User: A helix-borne phenylalanine, with two acidic residues following it, marks the site on this phosphopantetheine-binding protein from Actinomycetes. What does an antibody Fv need to fit there?

Target: MADDSSQVSSDGELADRVARIWRDVLNAHDRSAQATFFDLGGQSIAAVRIAGRVEDELGIQVDVGMLFEDSDLDGFTRHVRAMAGQSDAPAAGA

Starting Fv: VH: QVQLVQSGAEVKKPGASVKVSCKAFGYIFTDYAMHWVRQAPGQGLEWVGWIVAYNGKTRYAQKFQGRVTMTRDTSISTAYMELSRLRSDDTAVYYCARFVLTLKKGQASWGQGTMVTVSS VL: DIQMTQSPSSVSASVGDRVTIACQASQYLFIYLNWYQQRPGKAPQLLIYKASTLQSGVPSRFSGSGSGTDFTLTINSLQPEDFATYYCQQPLGEHVTFGGGTKLEIK

Model: Every structure and outcome here comes from computation, and none has been confirmed by experiment. H: and L: mark the binder's heavy and light chains, each numbered sequentially, while target residues have no prefix. Each design is built on and compared with the incumbent, the best so far.

User: L:G93, in CDR-L3, only grazes F68. What does L:G93V do?

Model: It is predicted to impair binding, and no reliable pose emerges. The loop may need glycine's small size or backbone freedom.

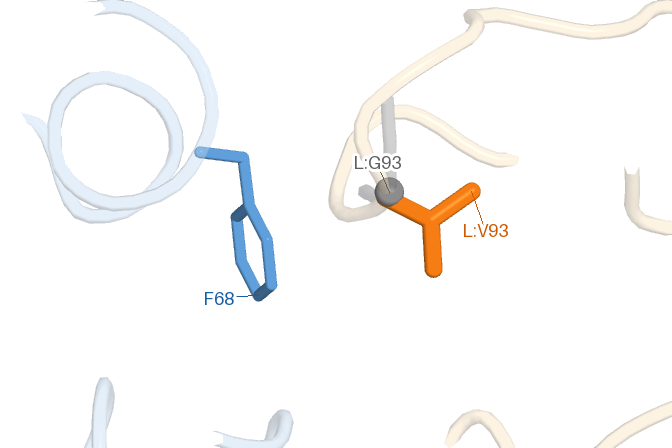
L:G93V beside F68, with the old side chain gray, the new one orange and target residues blue. The close-ups each come from a single predicted structure, whose polar contacts are dashed; a bond that most other predictions lack is treated as absent in the text.

User: In CDR-H2, H:V52 rests on E69 and H:Y54 on R78. In CDR-H3, H:V100 meets D63 and H:K104 forms a salt bridge with E55. What about H:V52L, H:Y54W, H:V100T and H:K104E together?

Model: This is a far poorer predicted binder, with an uncertain pose. Glutamate facing E55 could be repelled, but no single replacement can be blamed.

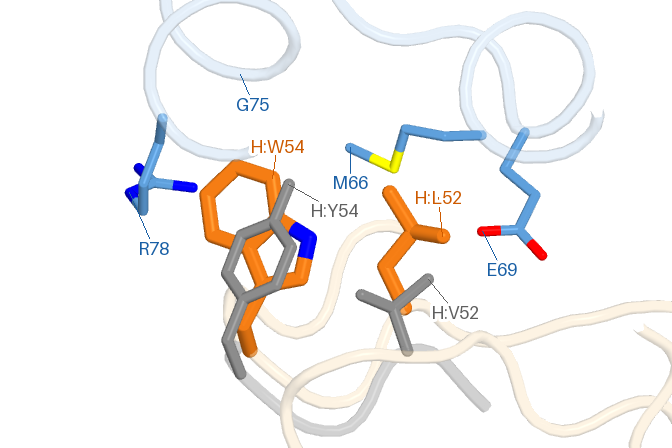
H:Y54W and H:V52L with M66, E69, G75 and R78.

User: Suppose we combine H:D31S in CDR-H1 with H:V100K, H:T102L and H:L103F. H:D31 contacts M83 and hydrogen-bonds to Q86, H:V100 meets D63, H:T102 brushes Q61, V62 and V64, and H:L103 lies against V48 and A51.

Model: The modelled interface deteriorates sharply. The Fv cannot be placed with confidence; larger side chains may crowd CDR-H3, though their effects are inseparable.

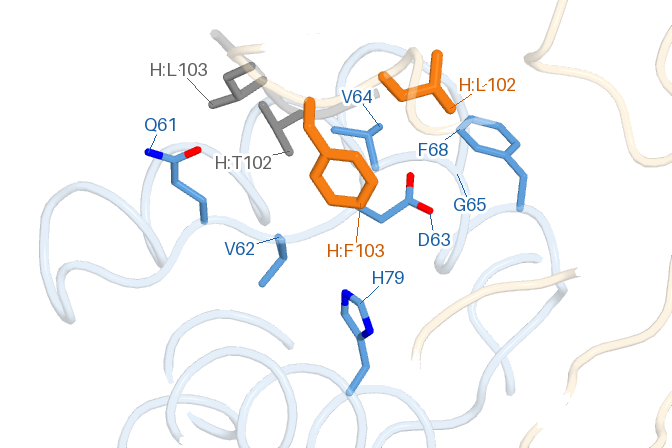
H:L103F and H:T102L laid onto the incumbent's pose, near Q61, V62, V64 and F68.

User: And H:Y54Q alone, replacing the ring that lies on R78?

Model: Predicted binding is impaired, with no dependable pose to inspect. Glutamine probably cannot match the broad face a ring offers to arginine.

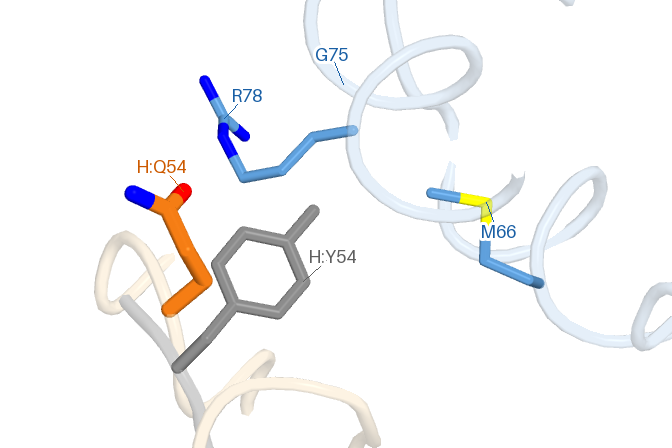
H:Y54Q with M66, G75 and R78.

User: H:A33, in CDR-H1, just reaches E69. How does H:A33S fare?

Model: The modelled interface improves greatly, and this becomes the incumbent. Serine hydrogen-bonds to E69, and the pose shifts. The hydroxyl likely gives that acidic residue a partner while adding little bulk.

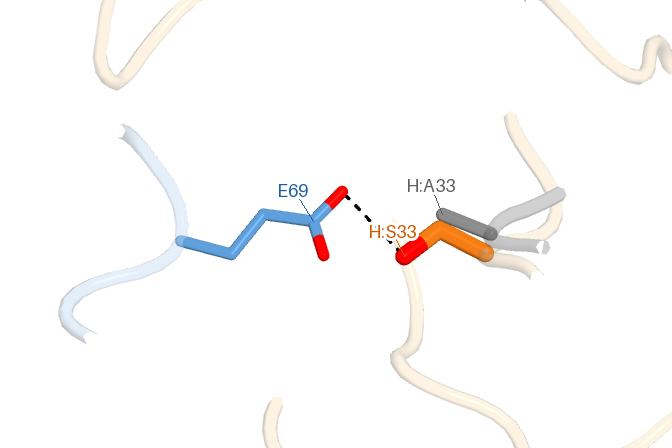
H:A33S beside E69.

User: In this pose H:I28, H:Q107 and L:I31 have no lasting target contact, and L:E94 skims F68. What of H:I28T, H:Q107L, L:I31V and L:E94P?

Model: Together they are predicted to impair binding severely, and the pose becomes uncertain. The sparse contacts of the old residues do not explain this.

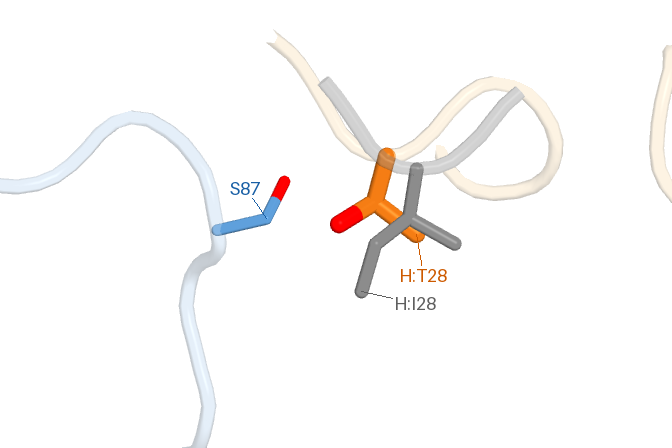
H:I28T laid onto the incumbent's pose, near S87.

User: What if H:V100G removes the side chain resting on D63?

Model: That gives a much poorer predicted binder, without a trustworthy pose. Glycine presumably gives up packing and loosens CDR-H3, which a branched valine would stiffen.

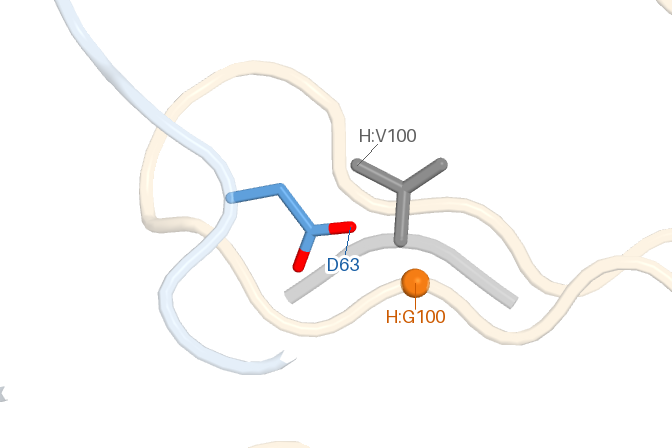
H:V100G laid onto the incumbent's pose, beside D63.

User: H:Y54 still lies against R78. What happens with H:Y54N?

Model: The modelled interface deteriorates. Asparagine hardly reaches R78, which suggests, as glutamine does, that an amide cannot stand in for the tyrosine ring.

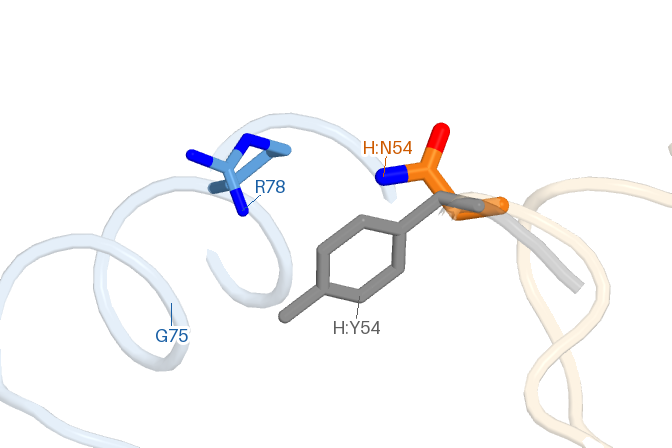
H:Y54N with G75 and R78.

User: Consider H:I28T, H:D31T, H:Y32F and L:L92I. H:I28 is free of steady contacts, H:D31 sits on A82 and M83, H:Y32 touches M83 and hydrogen-bonds to Q86, and L:L92 covers V64 and F68.

Model: Predicted binding is about unchanged, so the incumbent stays. In a shifted pose, both threonines hydrogen-bond to Q86, while H:F32 keeps only M83. L:I92 holds F68 without V64, and H:V52 no longer packs against E69. Gains and losses may cancel.

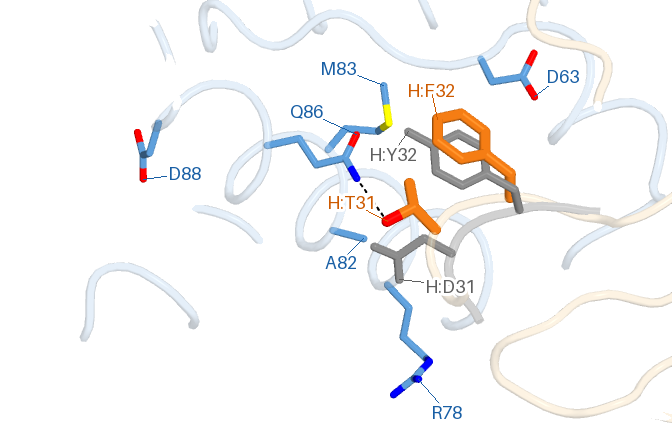
H:D31T and H:Y32F with A82, M83 and Q86.

User: How about H:D31L alone, on that same A82 and M83 surface?

Model: It is predicted to impair binding greatly. Leucine keeps both contacts, but the H:Y32 bond to Q86 and the H:V52 packing on E69 disappear. Unlike threonine, its side chain cannot supply a substitute bond to Q86, which may explain the difference.

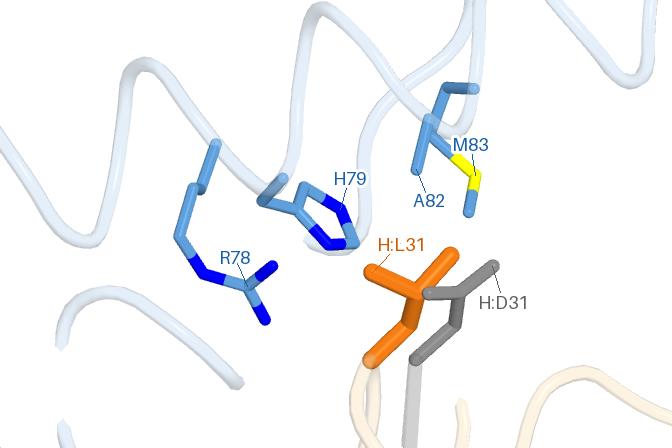
H:D31L with R78, H79, A82 and M83.

User: L:L92 lies over V64 and F68. What follows from L:L92D?

Model: The modelled interface deteriorates markedly. Aspartate keeps F68 and hydrogen-bonds to S44, while E69 gains a bond from H:H35 and loses its packing with H:V52. The new bonds probably cannot repay the cost of putting a charge against a hydrophobic patch.

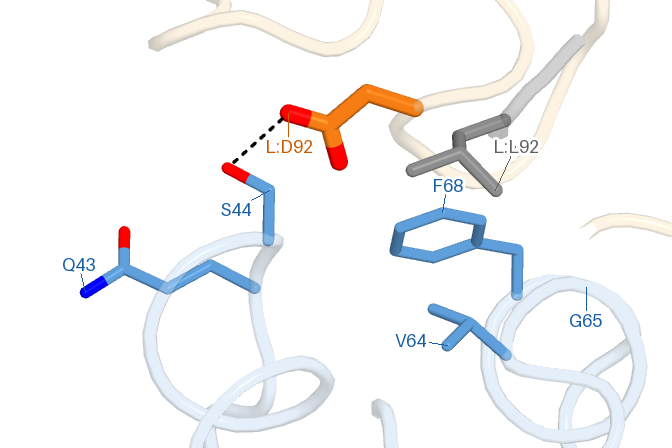
L:L92D with S44, V64 and F68.

User: H:K57, in CDR-H2, makes a salt bridge with D70. And H:K57N?

Model: This design is a poorer predicted binder. Asparagine finds no stable contact, although L:F30 gains one with I45. Lysine's reach and positive charge seem to suit this acidic spot.

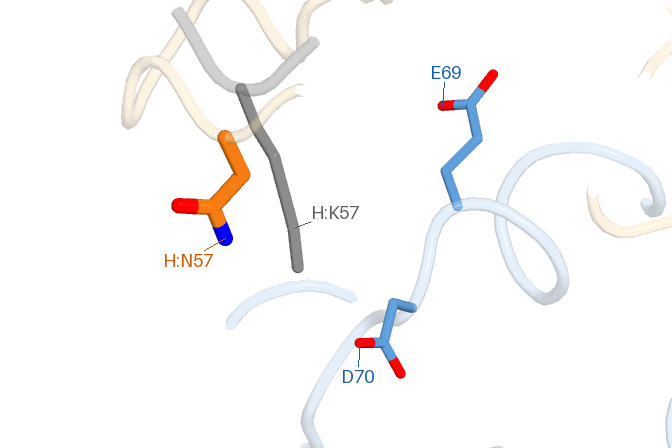
H:K57N with E69 and D70.

User: Does H:V52A matter, given that the valine leans on E69?

Model: Predicted binding stays about level, and valine is retained. Alanine only brushes E69, so this packing appears to contribute little.

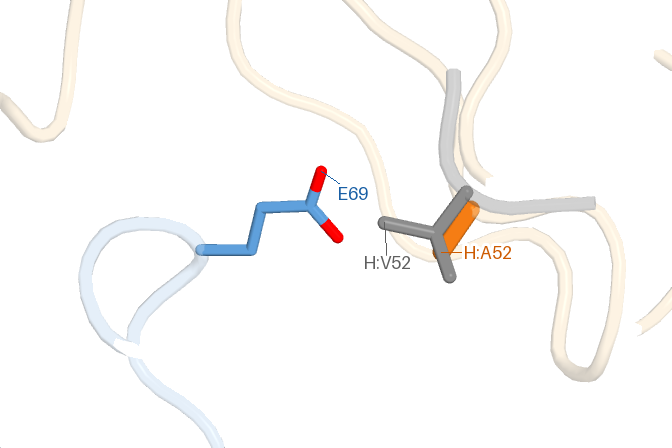
H:V52A beside E69.

User: In CDR-L1, L:Y32 touches V48. What does L:Y32F bring?

Model: It is predicted to improve binding and is carried forward. Phenylalanine nestles against S44, V48 and V64, and L:F30 also reaches V48. Meanwhile, L:E94 comes near the like-charged D70, and H:V52 slips off E69. Losing the hydroxyl may let the ring settle better on a largely nonpolar surface.

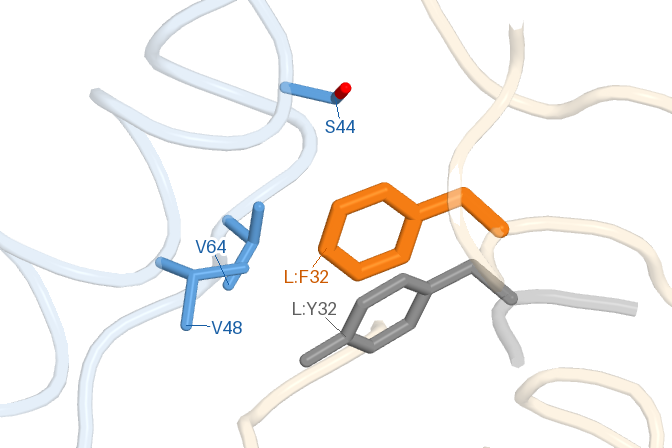
L:Y32F with S44, V48 and V64.

User: Now take H:S33H, H:T102R, H:L103E and L:F32L. H:S33 bonds to E69, H:T102 rests on Q61 and V62, H:L103 on V48 and A51, and L:F32 has the contacts just described.

Model: The result is a far poorer predicted binder that finds no convincing pose. Losing the serine bond or bringing charge to nonpolar residues could be responsible, but neither is isolated.

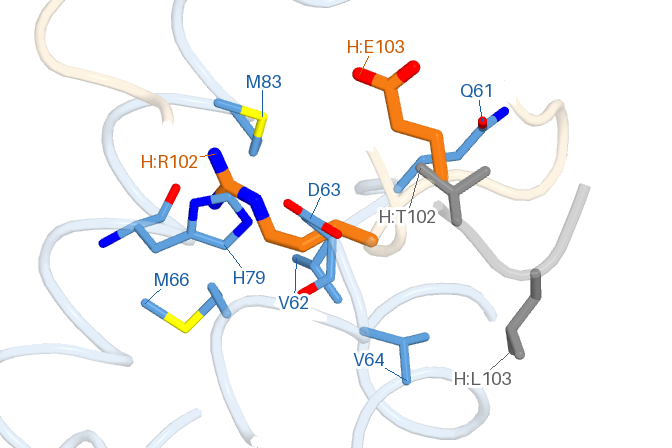
H:T102R and H:L103E laid onto the incumbent's pose, near Q61, V62, D63 and V64.

User: What about L:I31A, L:F32Y, L:P91L and L:E94P? L:I31 and L:P91 lack steady contacts, L:F32 meets S44, V48 and V64, and L:E94 touches F38 close to D70.

Model: The modelled interface improves, making this the incumbent. L:P94 keeps F38 without the charge near D70, L:L91 grazes G65 and F68, L:Y32 covers V48 and V64, and L:A31 stays unengaged. H:T102 and the H:K104 backbone gain hydrogen bonds to Q61, H:V52 regains E69, and H:L103 leaves V48 and A51. Relieved repulsion may help, but L:E94P also appears in a much poorer design, so the credit belongs to the combination.

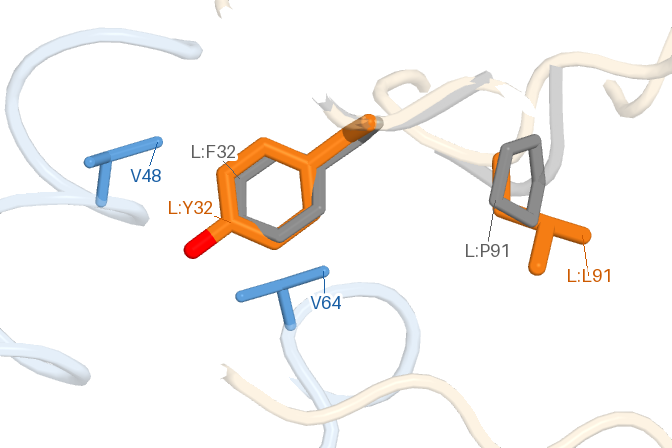
L:F32Y and L:P91L with V48 and V64, the old binder laid onto the new pose.

User: L:H95, in CDR-L3, has no persistent target contact. What does L:H95S change?

Model: Predicted binding is essentially the same, and histidine stays. Serine makes no steady contact either. L:P94 picks up F68 while L:F30 loses S44, perhaps an even trade.

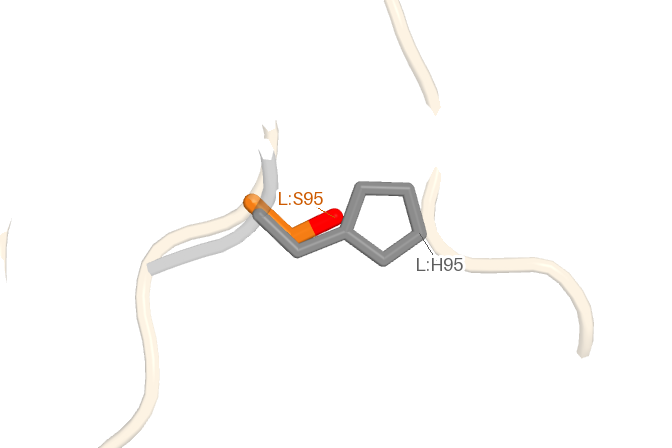
L:H95S, with no target residue near enough to draw.

User: H:F99, in CDR-H3, makes only glancing contact with D63. How does H:F99N do?

Model: The modelled interface deteriorates steeply. Asparagine still grazes D63, but the pose shifts. H:L101 loses its backbone hydrogen bonds to D63 and V64, and H:K57 its bond to the E69 backbone, although L:K50 gains a salt bridge with E55. The ring likely braces the loop so that its neighbors can bind.

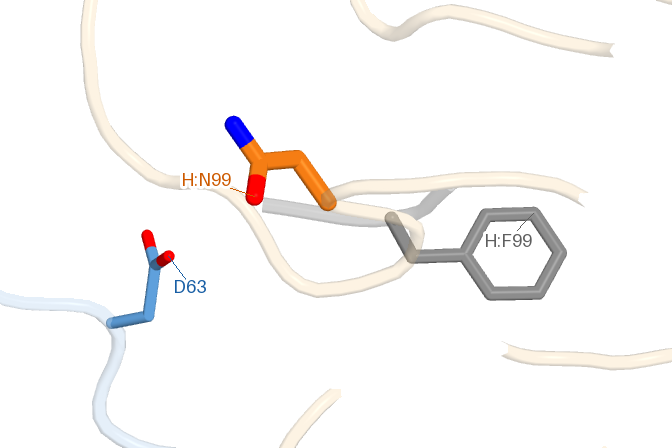
H:F99N beside D63.

User: Which design comes out best overall?

Model: The one carrying H:A33S, L:I31A, L:P91L and L:E94P, with L:Y32 restored. It is a far better predicted binder than the start, and its interface is modelled with confidence.

Its sequence: VH: QVQLVQSGAEVKKPGASVKVSCKAFGYIFTDYSMHWVRQAPGQGLEWVGWIVAYNGKTRYAQKFQGRVTMTRDTSISTAYMELSRLRSDDTAVYYCARFVLTLKKGQASWGQGTMVTVSS VL: DIQMTQSPSSVSASVGDRVTIACQASQYLFAYLNWYQQRPGKAPQLLIYKASTLQSGVPSRFSGSGSGTDFTLTINSLQPEDFATYYCQQLLGPHVTFGGGTKLEIK

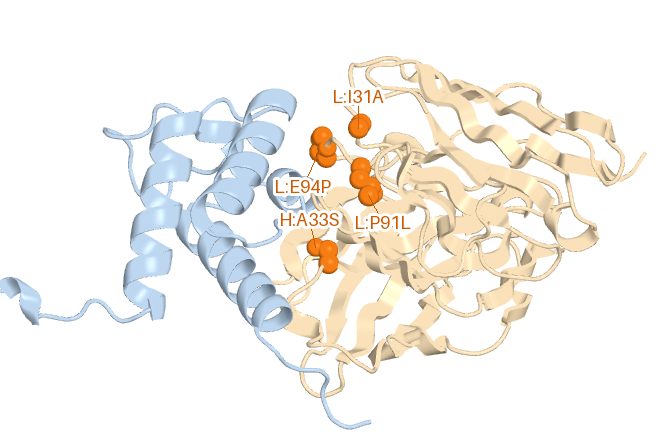
The whole complex, with the target pale blue, the binder pale orange and side chains that differ from the start as orange spheres.

User: So what does this target want from a binder?

Model: At the acidic E69 and D70, the predictions favor hydrogen-bond donors: the small hydroxyl of H:S33, the clearest single gain, and the long, positive H:K57. H:W50 adds packing against E69, while H:V52 can shrink with little effect. Along the helix bearing R78, M83 and Q86, they favor the ring of H:Y54, a short polar residue such as H:D31, and a hydrogen bond to Q86, here from H:Y32.

The stretch from Q61 to V64 is held by CDR-H3, through H:T102 and the backbones of H:L101 and H:K104, apparently supported by aromatic H:F99 and branched H:V100. The nonpolar surface of I45, V48, V64 and F68 takes the rings of L:F30 and L:Y32 and the aliphatic L:L92, with L:P94 against F38.

The predictions argue against a negative charge in place of L:L92, leucine for H:D31, valine for L:G93, glycine for H:V100, and amides for H:Y54, H:K57 or H:F99. Even a residue that hardly touches the target may be holding a binding loop in shape.